Replacements in an antibody Fv modelled against enoyl-CoA hydratase

Target, enoyl-CoA hydratase from Bacillaceae (possibly a single domain), its residues written without a prefix: MLTKKAKIGRKLEDISIGEKLIVTEHIDEKHIYLYLALTGDTNPLYTQYNYASQTKYNKPIVPSFIISGLISAAVTKHLPGPGSHVIKKELQFDQHIYHNETISIHFEIVDIHSELNEVTINVSVLNKTQTEIANGKLVVIPPTVNQSNALLYENF

Starting Fv, its heavy (H:) and light (L:) chains each numbered sequentially: VH: EVKLEESGGGLVQAGGSMKLSCVASGFTLEFYVINWVRQSPEKGLEWVAEIDHADDDGATHYAESVKGRFSISRDDSRSTVYLQMNNLRAEDTGIYYCTRYFQIRGTAKDYWGQGTSVTVSS VL: DIVLTQSPASLAVSPGQRATISCRPSESDLPIPPESWNWFQQKPGQPPKLLIYAASKLNSGVPARFTGSGSGTDFSLNIHPMEEDDIAMYFCQQITEDYRTFGGGTKLEIK

Computed backbone of the complex, before any changes:
Amino acid sequence: MLTKKAKIGRKLEDISIGEKLIVTEHIDEKHIYLYLALTGDTNPLYTQYNYASQTKYNKPIVPSFIISGLISAAVTKHLPGPGSHVIKKELQFDQHIYHNETISIHFEIVDIHSELNEVTINVSVLNKTQTEIANGKLVVIPPTVNQSNALLYENF
Amino acid sequence: EVKLEESGGGLVQAGGSMKLSCVASGFTLEFYVINWVRQSPEKGLEWVAEIDHADDDGATHYAESVKGRFSISRDDSRSTVYLQMNNLRAEDTGIYYCTRYFQIRGTAKDYWGQGTSVTVSS
Amino acid sequence: DIVLTQSPASLAVSPGQRATISCRPSESDLPIPPESWNWFQQKPGQPPKLLIYAASKLNSGVPARFTGSGSGTDFSLNIHPMEEDDIAMYFCQQITEDYRTFGGGTKLEIK
């Protein structure tokens, strides 16, 4: 059975410089497991206490790829939203985070390139103590298909 | 310019209630974590409560000394954070500050208001 | 709750000499990471001002005569050389998940 149509994100003309978005994500063991299953990356720093306890980190840390994925997903979910395409990411990871920690991801539209149909988005990732653990920029192509012309299924 | 301005303090009888306000200007309040910190001559600085940014389900945190008596809230349309204080005790007497702290790009940003005075008489 | 024991409660130092303030968590079973540790200065009639963050990093505009150090369970603030402008109250602070606490404060005076 087909479901009602889903929302298409915002087109370039509906986006303004200075717009902000914040997304809160809790990173748990399911994220770690799915990362390992996806990539085959069994790096003991990410998964094994006996290895990590011998490092300056003291216990297993979250792979930066998971943070990078959550950043991209927030953009395609919320700003510009569904139908968006992330074509460039430049990220710097200055601090680690541990399993079962919560982060807040802060986005700001900083540039709009009308001829290319691109927006540039600054990103900053903070931990619970309000310390930035990652930062960078994304270049995103907003959706171009009108809401009325898109037939989408919410339950896919 | 970032600015935090507290108000609503004054004299209150023990067991009474009081609501403090913190008006924010120069930044969009909904994107920031806000804390209340109080100060007395006897105890110095004491953290009271924290409210997370608006998108975090209104998460709040309290010092053990005020749990169950104090409630922090926000009204982002008015750029204001509130501290509702109930069942006040003499030990709650002090100057109450609204603060914002974060660290980005290895640089800390720390903002305090001038404070509002609360006196709890018995 | 983590209680921070700050010592001494009061300190008088001659100009040009060294002032040292220490701060320790009362429950030291879990080390406090340096990134969670701050120092504040408060002059009379003013709100507190961030002096040192992340245990050892100077906040903007803070003179190099201030030095923060320590890790885990023992943190210190050092002022050398002591100047009259440094007369103030000093507070240590820790920030961990769900907890923020301050030390009891140190009144620093000129001898």
């Amino acid at each position: 059975m087909l479901t009602k149509k889903a929302k298409i994100g915002r087109k370039l003309e509906d986006i303004s410089i200075g717009e902000k978005l914040i997304v809160t994500e809790h990173i748990d063991e399911k994220h770690i497991y799915l990362y390992l299953a996806l990539t085959g990356d069994t790096n003991p720093l990410y998964t094994q206490y006996n290895y990590a306890s011998q490092t300056k980190y003291n216990k297993p840390i979250v792979p930066s790829f998971i943070i990078s994925g959550l950043i991209s997903a927030a953009v395609t979910k919320h700003l510009p939203g569904p139908g968006s395409h992330v074509i460039k990411k430049e990220l710097q990871f200055d601090q680690h985070i541990y399993h079962n920690e919560t982060i807040s991801i802060h986005f700001e539209i900083v540039d709009i390139h009308s001829e290319l149909n691109e927006v540039t988005i600054n990103v900053s990732v903070l931990n619970k103590t309000q310390t930035e653990i990652a930062n960078g920029k994304l270049v995103v192509i907003p959706p171009t298909v009108n809401q009325s012309n898109a037939l989408l299924y919410e339950n896919f | 310019e970032v600015k935090l301005e507290e108000s609503g303090g004054g004299l209150v009888q023990a067991g009474g209630s009081m609501k403090l306000s913190c008006v924010a200007s120069g930044f969009t309040l909904e994107f920031y974590v806000i804390n209340w910190v109080r100060q007395s001559p006897e105890k110095g600085l004491e953290w009271v409560a924290e409210i997370d940014h608006a998108d975090d389900d209104g998460a709040t945190h309290y010092a053990e000394s005020v749990k169950g008596r104090f409630s922090i809230s926000r009204d982002d349309s008015r750029s204001t954070v509130y501290l509702q204080m109930n069942n006040l005790r003499a030990e709650d007497t002090g100057i109450y500050y609204c603060t914002r702290y974060f660290q980005i790009r290895g640089t800390a940003k720390d903002y305090w208001g001038q404070g509002t005075s609360v006196t709890v008489s018995s | 709750d983590i209680v921070l024991t700050q010592s001494p409660a009061s300190l008088a130092v001659s100009p040009g000499q060294r002032a040292t303030i220490s701060c320790r968590p009362s429950e030291s079973d879990l080390p406090i990471p340096p990134e969670s540790w701050n120092w504040f200065q408060q002059k009379p009639g003013q709100p507190p001002k961030l002096l040192i963050y992340a245990a050892s990093k100077l906040n903007s505009g803070v003179p190099a005569r201030f030095t923060g150090s320590g890790s885990g369970t023992d943190f210190s603030l050092n002022i050398h050389p002591m100047e009259e402008d440094d007369i103030a109250m000093y507070f240590c602070q820790q920030i961990t998940e769900d907890y923020r606490t301050f030390g009891g404060g140190t009144k620093l005076e000129i001898k």

All structures and effects on binding described here came from computation, and none was measured.

1. H:D55->G/H:Y101->W was predicted to be harmful relative to the starting design, the first reference. H:D55 in CDR-H2 had rested against I22 on a target strand, while H:Y101 in CDR-H3 had only grazed the loop residues T129 and Q130. Glycine removed a contacting side chain and tryptophan added bulk at the edge of the site. Either might have mattered, but the mutant could not be placed reliably on the target.

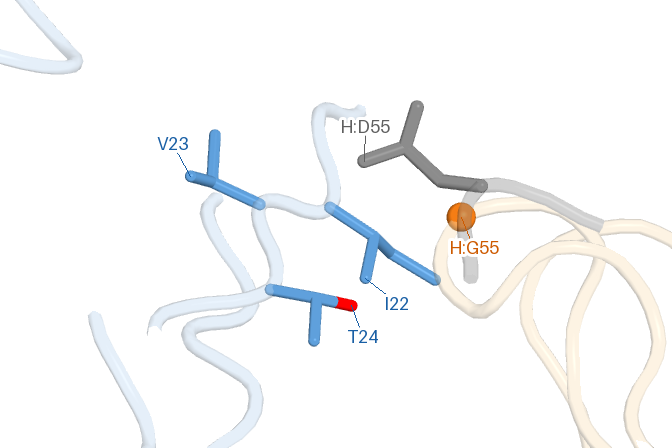
H:D55->G beside target I22, V23 and T24, with the old side chain in gray, the new one in orange and target residues in blue. The close-ups each come from a single predicted structure, whose polar contacts are dashed; the text counts only contacts that most of the models share.

2. With H:F31->S/H:H53->I, predicted binding was weaker. The ring of H:F31 in CDR-H1 had lain across K20, L21 and I22, and that of H:H53 in CDR-H2 against I22 and S104. The mutant's position was uncertain, but removing both rings from around I22 plausibly left this nonpolar side chain poorly covered.

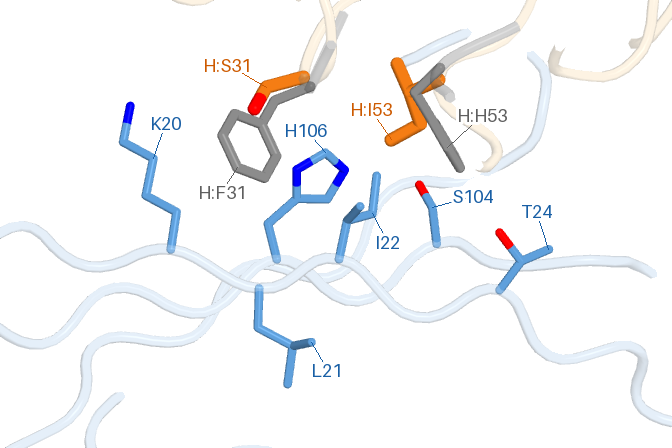
H:F31->S/H:H53->I, overlaid on the reference pose, with target K20, L21, I22, T24, S104 and H106.

3. H:V33->T/L:R100->Q weakened the modelled interaction. H:V33 in CDR-H1 had touched Q130, and L:R100 in CDR-L3 had brushed K128. Threonine keeps the shape of valine but trades a methyl for a hydroxyl, which is costly to bury without a partner, and glutamine is shorter than arginine and uncharged. No dependable model emerged to distinguish these possible causes.

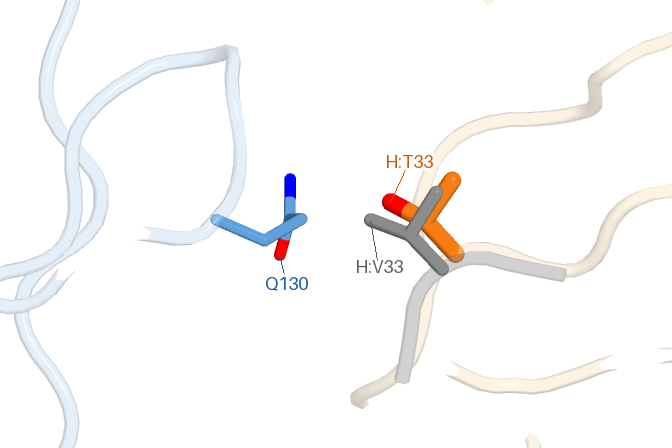
H:V33->T next to target Q130.

4. The CDR-H3 mutant H:F102->N/H:I104->P was predicted to bind more weakly. H:F102 had leaned on Q130 and H:I104 on E132, and between them the backbone of H:Q103 had formed hydrogen bonds with the backbone of those same target residues. Proline restricts the chain and lacks an amide hydrogen, so it may have disturbed this pairing, while asparagine offered less surface than phenylalanine. The mutant's own contacts could not be established.

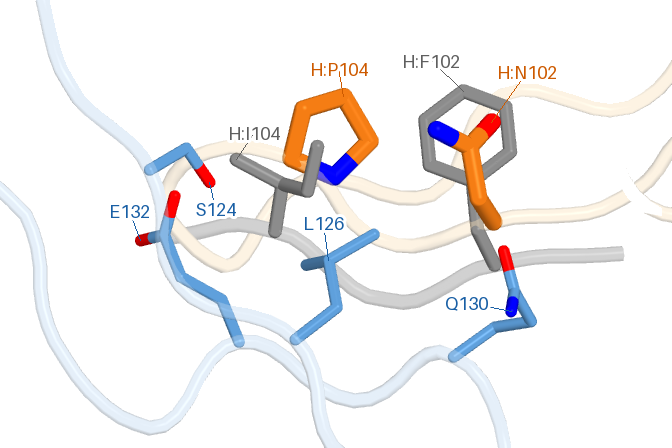
H:F102->N and H:I104->P with target S124, L126, Q130 and E132.

5. H:F31->Y/H:Y101->H/H:R105->K was predicted to be harmful. H:R105 in CDR-H3 had held E132 through a salt bridge and a backbone hydrogen bond, and had also lain against N135. Lysine retains the charge but lacks arginine's flat, multiply donating guanidinium group. The mutant also added a hydroxyl to the ring over K20 to I22 and shrank the ring near T129 and Q130. With no trustworthy placement, the loss could not be apportioned.

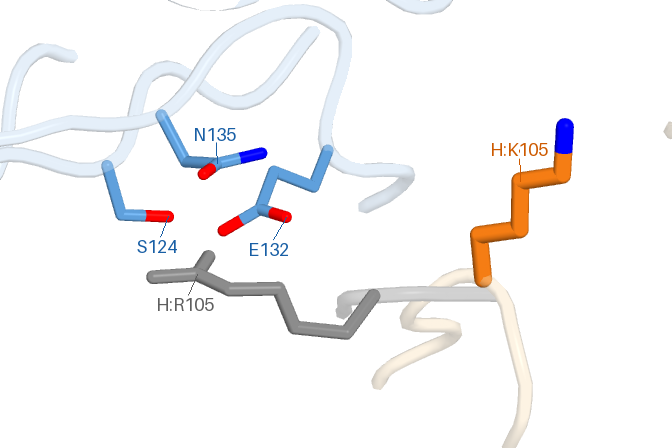
H:R105->K, overlaid on the reference pose, with target S124, E132 and N135.

6. The modelled interaction also got weaker with H:D55->S/H:R105->K. These replacements altered the side chains meeting I22 and E132, and again the binding geometry was unresolved. A second loss involving lysine suggested that positive charge alone was insufficient opposite E132, although the serine remained a possible cause.

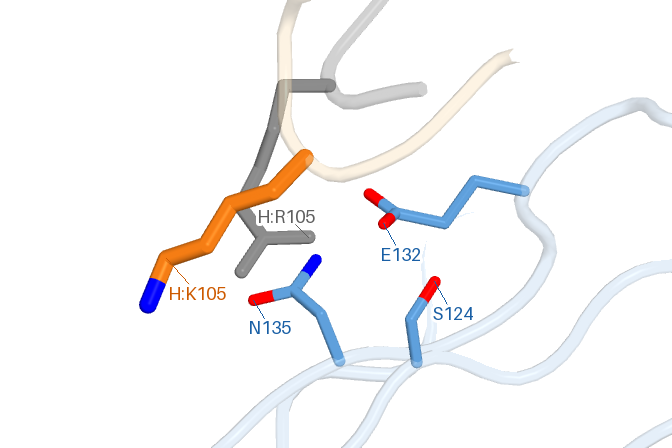
H:R105->K near target S124, E132 and N135.

7. H:T28->E/H:D55->S was predicted to be helpful, and this mutant became the reference. H:T28 in CDR-H1 had made no lasting contact, whereas the longer, negatively charged glutamate formed a salt bridge with K20. H:S55 kept the contact with I22 and added a hydrogen bond to T24. Either could have supplied the gain. The serine's presence in an improved design also strengthened the suspicion that H:R105->K had been the liability in mutant 6.

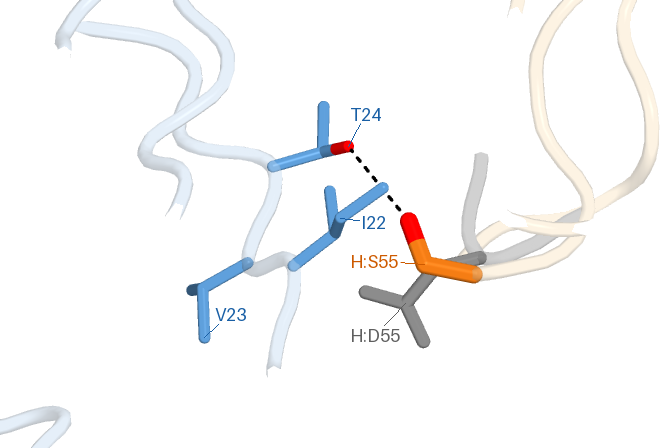
H:D55->S alongside target I22, V23 and T24.

8. Predicted binding was much weaker with H:F31->Y/H:I104->L. In the reference, H:F31 covered K20, L21 and I22, and H:I104 sat against L126 and E132. Both replacements looked conservative, yet the mutant had no well-defined position on the target. Tyrosine may have brought a hydroxyl where none was easily accommodated. Leucine branches farther from the backbone than isoleucine and may have suited the extended chain or the surface at L126 less well.

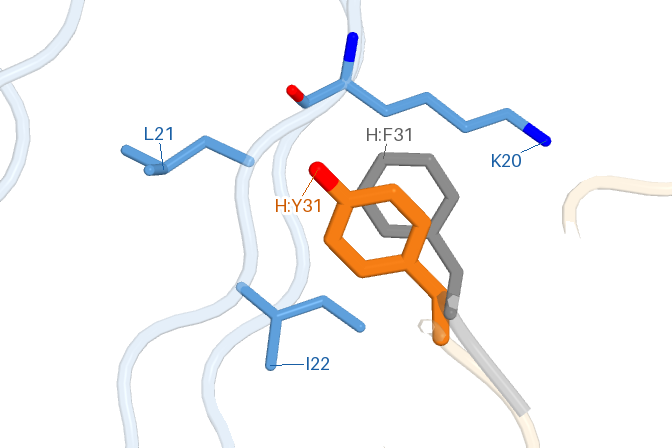
H:F31->Y, overlaid on the reference pose, with target K20, L21 and I22.

9. H:F102->Q/L:S36->P made the modelled interaction much stronger, and both replacements passed into the new reference. Phenylalanine had simply rested on Q130. Glutamine kept that contact, added a hydrogen bond to Q130 and also reached L126, using both its polar tip and its nonpolar stem. Elsewhere, L:R100 gained a hydrogen bond to the backbone of K128, while H:F31 lost L21 and H:S55 lost its bond to T24. The glutamine offered the more direct explanation, since L:36 had no steady contact before or after, but proline may have contributed by stiffening CDR-L1.

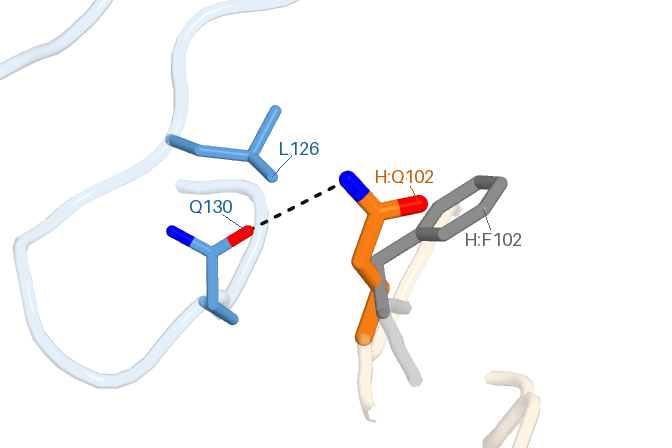
H:F102->Q with target L126 and Q130.

10. H:F31->R/H:S55->R was predicted to be harmful. H:R31 still lay against K20 and I22 but brought its positive charge close to that of K20, a likely source of repulsion. H:R55 gave up the serine's contact with I22 and found no stable substitute. H:Q102 and H:I104 both lost touch with L126, and a new contact between L:P34 and Q95 evidently did not compensate.

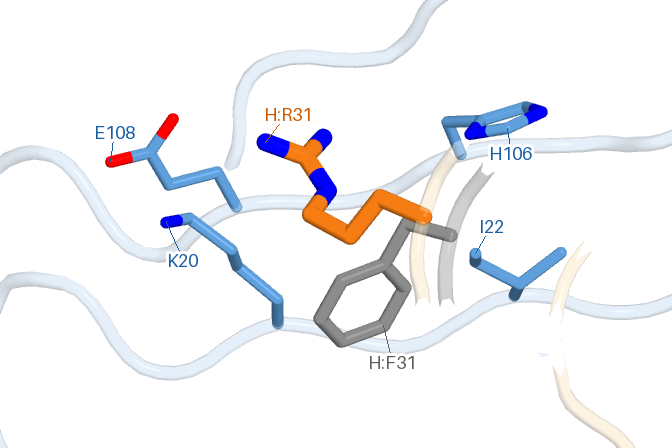
H:F31->R among target K20, I22, H106 and E108.

11. H:D56->N/L:T96->V was predicted to be harmless but offered no gain, so the reference was kept. Asparagine at H:56 in CDR-H2 met T24 as aspartate had, and valine at L:96 in CDR-L3 skimmed T129 as threonine had. H:F31 recovered L21 and H:S55 its hydrogen bond to T24, while L:R100 lost its bond to K128. Both replacements preserved shape, and neither the charge nor the hydroxyl they removed appeared essential.

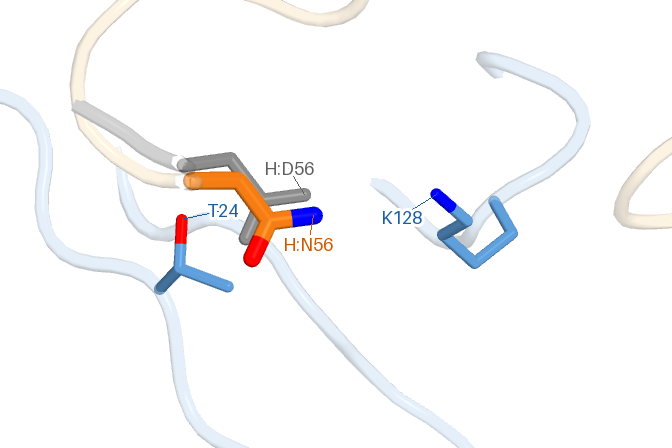
H:D56->N near target T24 and K128.

12. The modelled interaction became much weaker with H:S55->T/H:Y101->L/L:E97->Q. H:T55 made only faint contact with I22, and H:L101 grazed Q130 but no longer T129. L:Q97 in CDR-L3 still lay against K128, though without the negative charge that could have complemented the lysine. These small contact changes did not explain so large a loss. Every mutant lacking H:Y101 had fared worse, hinting that the tyrosine supported the shape of CDR-H3, but it was never replaced alone.

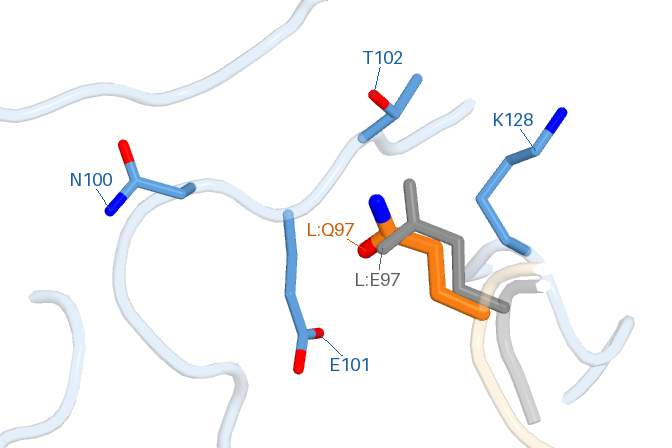
L:E97->Q with target N100, E101, T102 and K128.

13. H:I104->V/L:P34->L/L:E97->D left predicted binding essentially unchanged and was not carried forward. The smaller valine touched S124, L126 and E132 only lightly, L:D97 stayed against K128, and L:34 in CDR-L1 had no steady contact as either residue. H:F31 regained L21, while H:S55 and H:D56 slipped away from I22 and T24. The tolerance may have reflected what was preserved: branching at the beta carbon at H:104, unlike in mutants 4 and 8, and a negative charge at L:97, unlike in mutant 12.

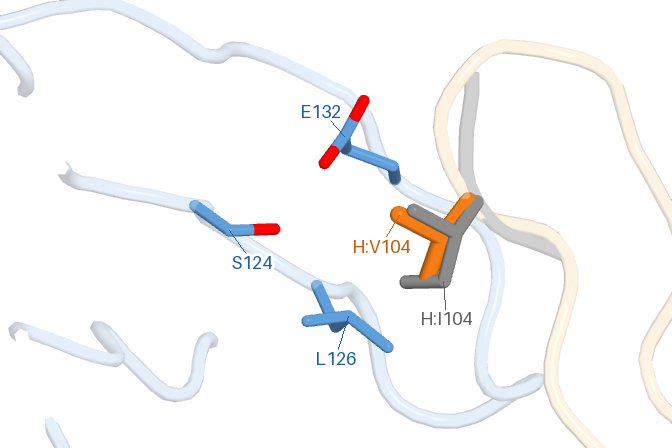
H:I104->V facing target S124, L126 and E132.

14. Predicted binding was stronger with H:Q103->V/L:L30->I/L:I95->L, which became the reference. H:V103 retained the backbone hydrogen bonds to Q130 and E132 and the contact with T131. L:L95 in CDR-L3 met T129 as isoleucine had, L:30 in CDR-L1 remained without steady contact, and H:S55 lost I22. The contacts therefore did not account for the gain. Valine favors an extended backbone and may have steadied the pairing with the target loop, but its effect was not isolated.

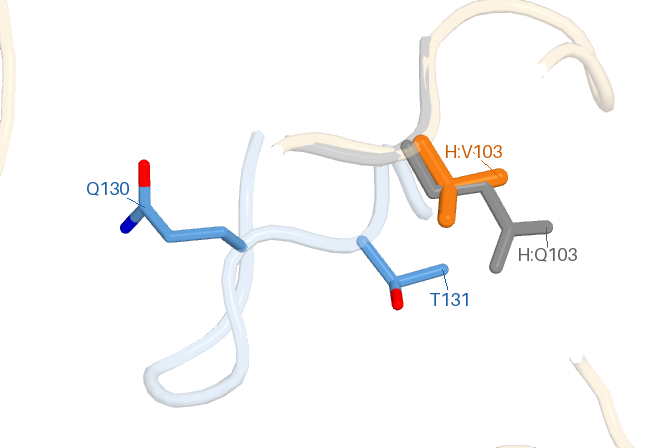
H:Q103->V beside target Q130 and T131.

15. H:I104->N/L:L95->N was predicted to be very harmful, and the reference stood. H:N104 stayed against E132 and formed a hydrogen bond with it, but lost L126. L:N95 still touched T129, now with a polar group in place of a hydrocarbon. The hydrogen bond from H:Q102 to Q130 and the salt bridge from H:R105 to E132 both disappeared. The new bond apparently could not repay the loss of nonpolar packing and the loosening of its neighbors.

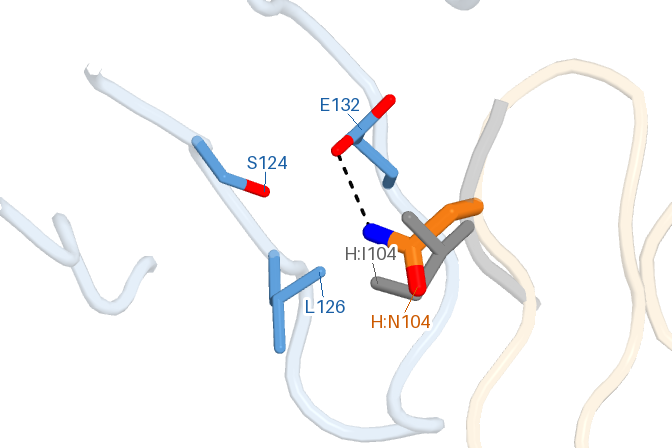
H:I104->N with target S124, L126 and E132.

Mutant 14 was the best design overall, with a confidently modelled interface and much stronger predicted binding than the start. It carried H:T28->E/H:D55->S/H:F102->Q/H:Q103->V/L:L30->I/L:S36->P/L:I95->L.

Final sequences: VH: EVKLEESGGGLVQAGGSMKLSCVASGFELEFYVINWVRQSPEKGLEWVAEIDHASDDGATHYAESVKGRFSISRDDSRSTVYLQMNNLRAEDTGIYYCTRYQVIRGTAKDYWGQGTSVTVSS VL: DIVLTQSPASLAVSPGQRATISCRPSESDIPIPPEPWNWFQQKPGQPPKLLIYAASKLNSGVPARFTGSGSGTDFSLNIHPMEEDDIAMYFCQQLTEDYRTFGGGTKLEIK

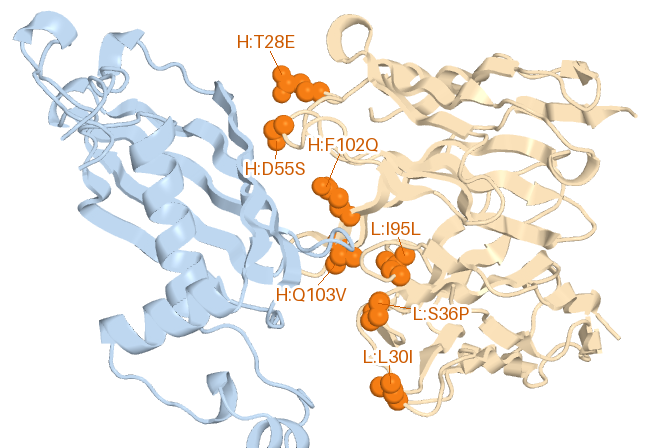
The whole final complex, with the target in pale blue, the binder in pale orange and the side chains that differ from the start as orange spheres.

The predictions favored a binder that paired CDR-H3 backbone to backbone with Q130 and E132, with each preference inferred from replacements made in combination. This segment did best with glutamine at H:102 to bond with Q130 and reach L126, valine at H:103 against T131, a nonpolar beta-branched residue at H:104 over L126, and arginine at H:105 against E132 and N135. Keeping H:V33 and H:Y101 beside Q130 was also favored.

On the strand bearing K20 and I22, the predictions favored glutamate at H:28 opposite the lysine, with H:F31 and H:H53 covering the isoleucine. Serine suited H:55, although its contacts came and went. The loop at K128 and T129 was best met by nonpolar L:L95, a salt bridge from H:D52 to K128, a hydrogen bond from L:R100 to the K128 backbone, and an acidic residue at L:97, even though L:E97 lay near the like charge of E101.

The changes to avoid, according to the predictions, were positive charge beside K20, tyrosine or serine at H:31, lysine at H:105, and proline, leucine or asparagine at H:104. New polar contacts were favored where they left the packing on I22 and L126 and the pairing with E132 intact.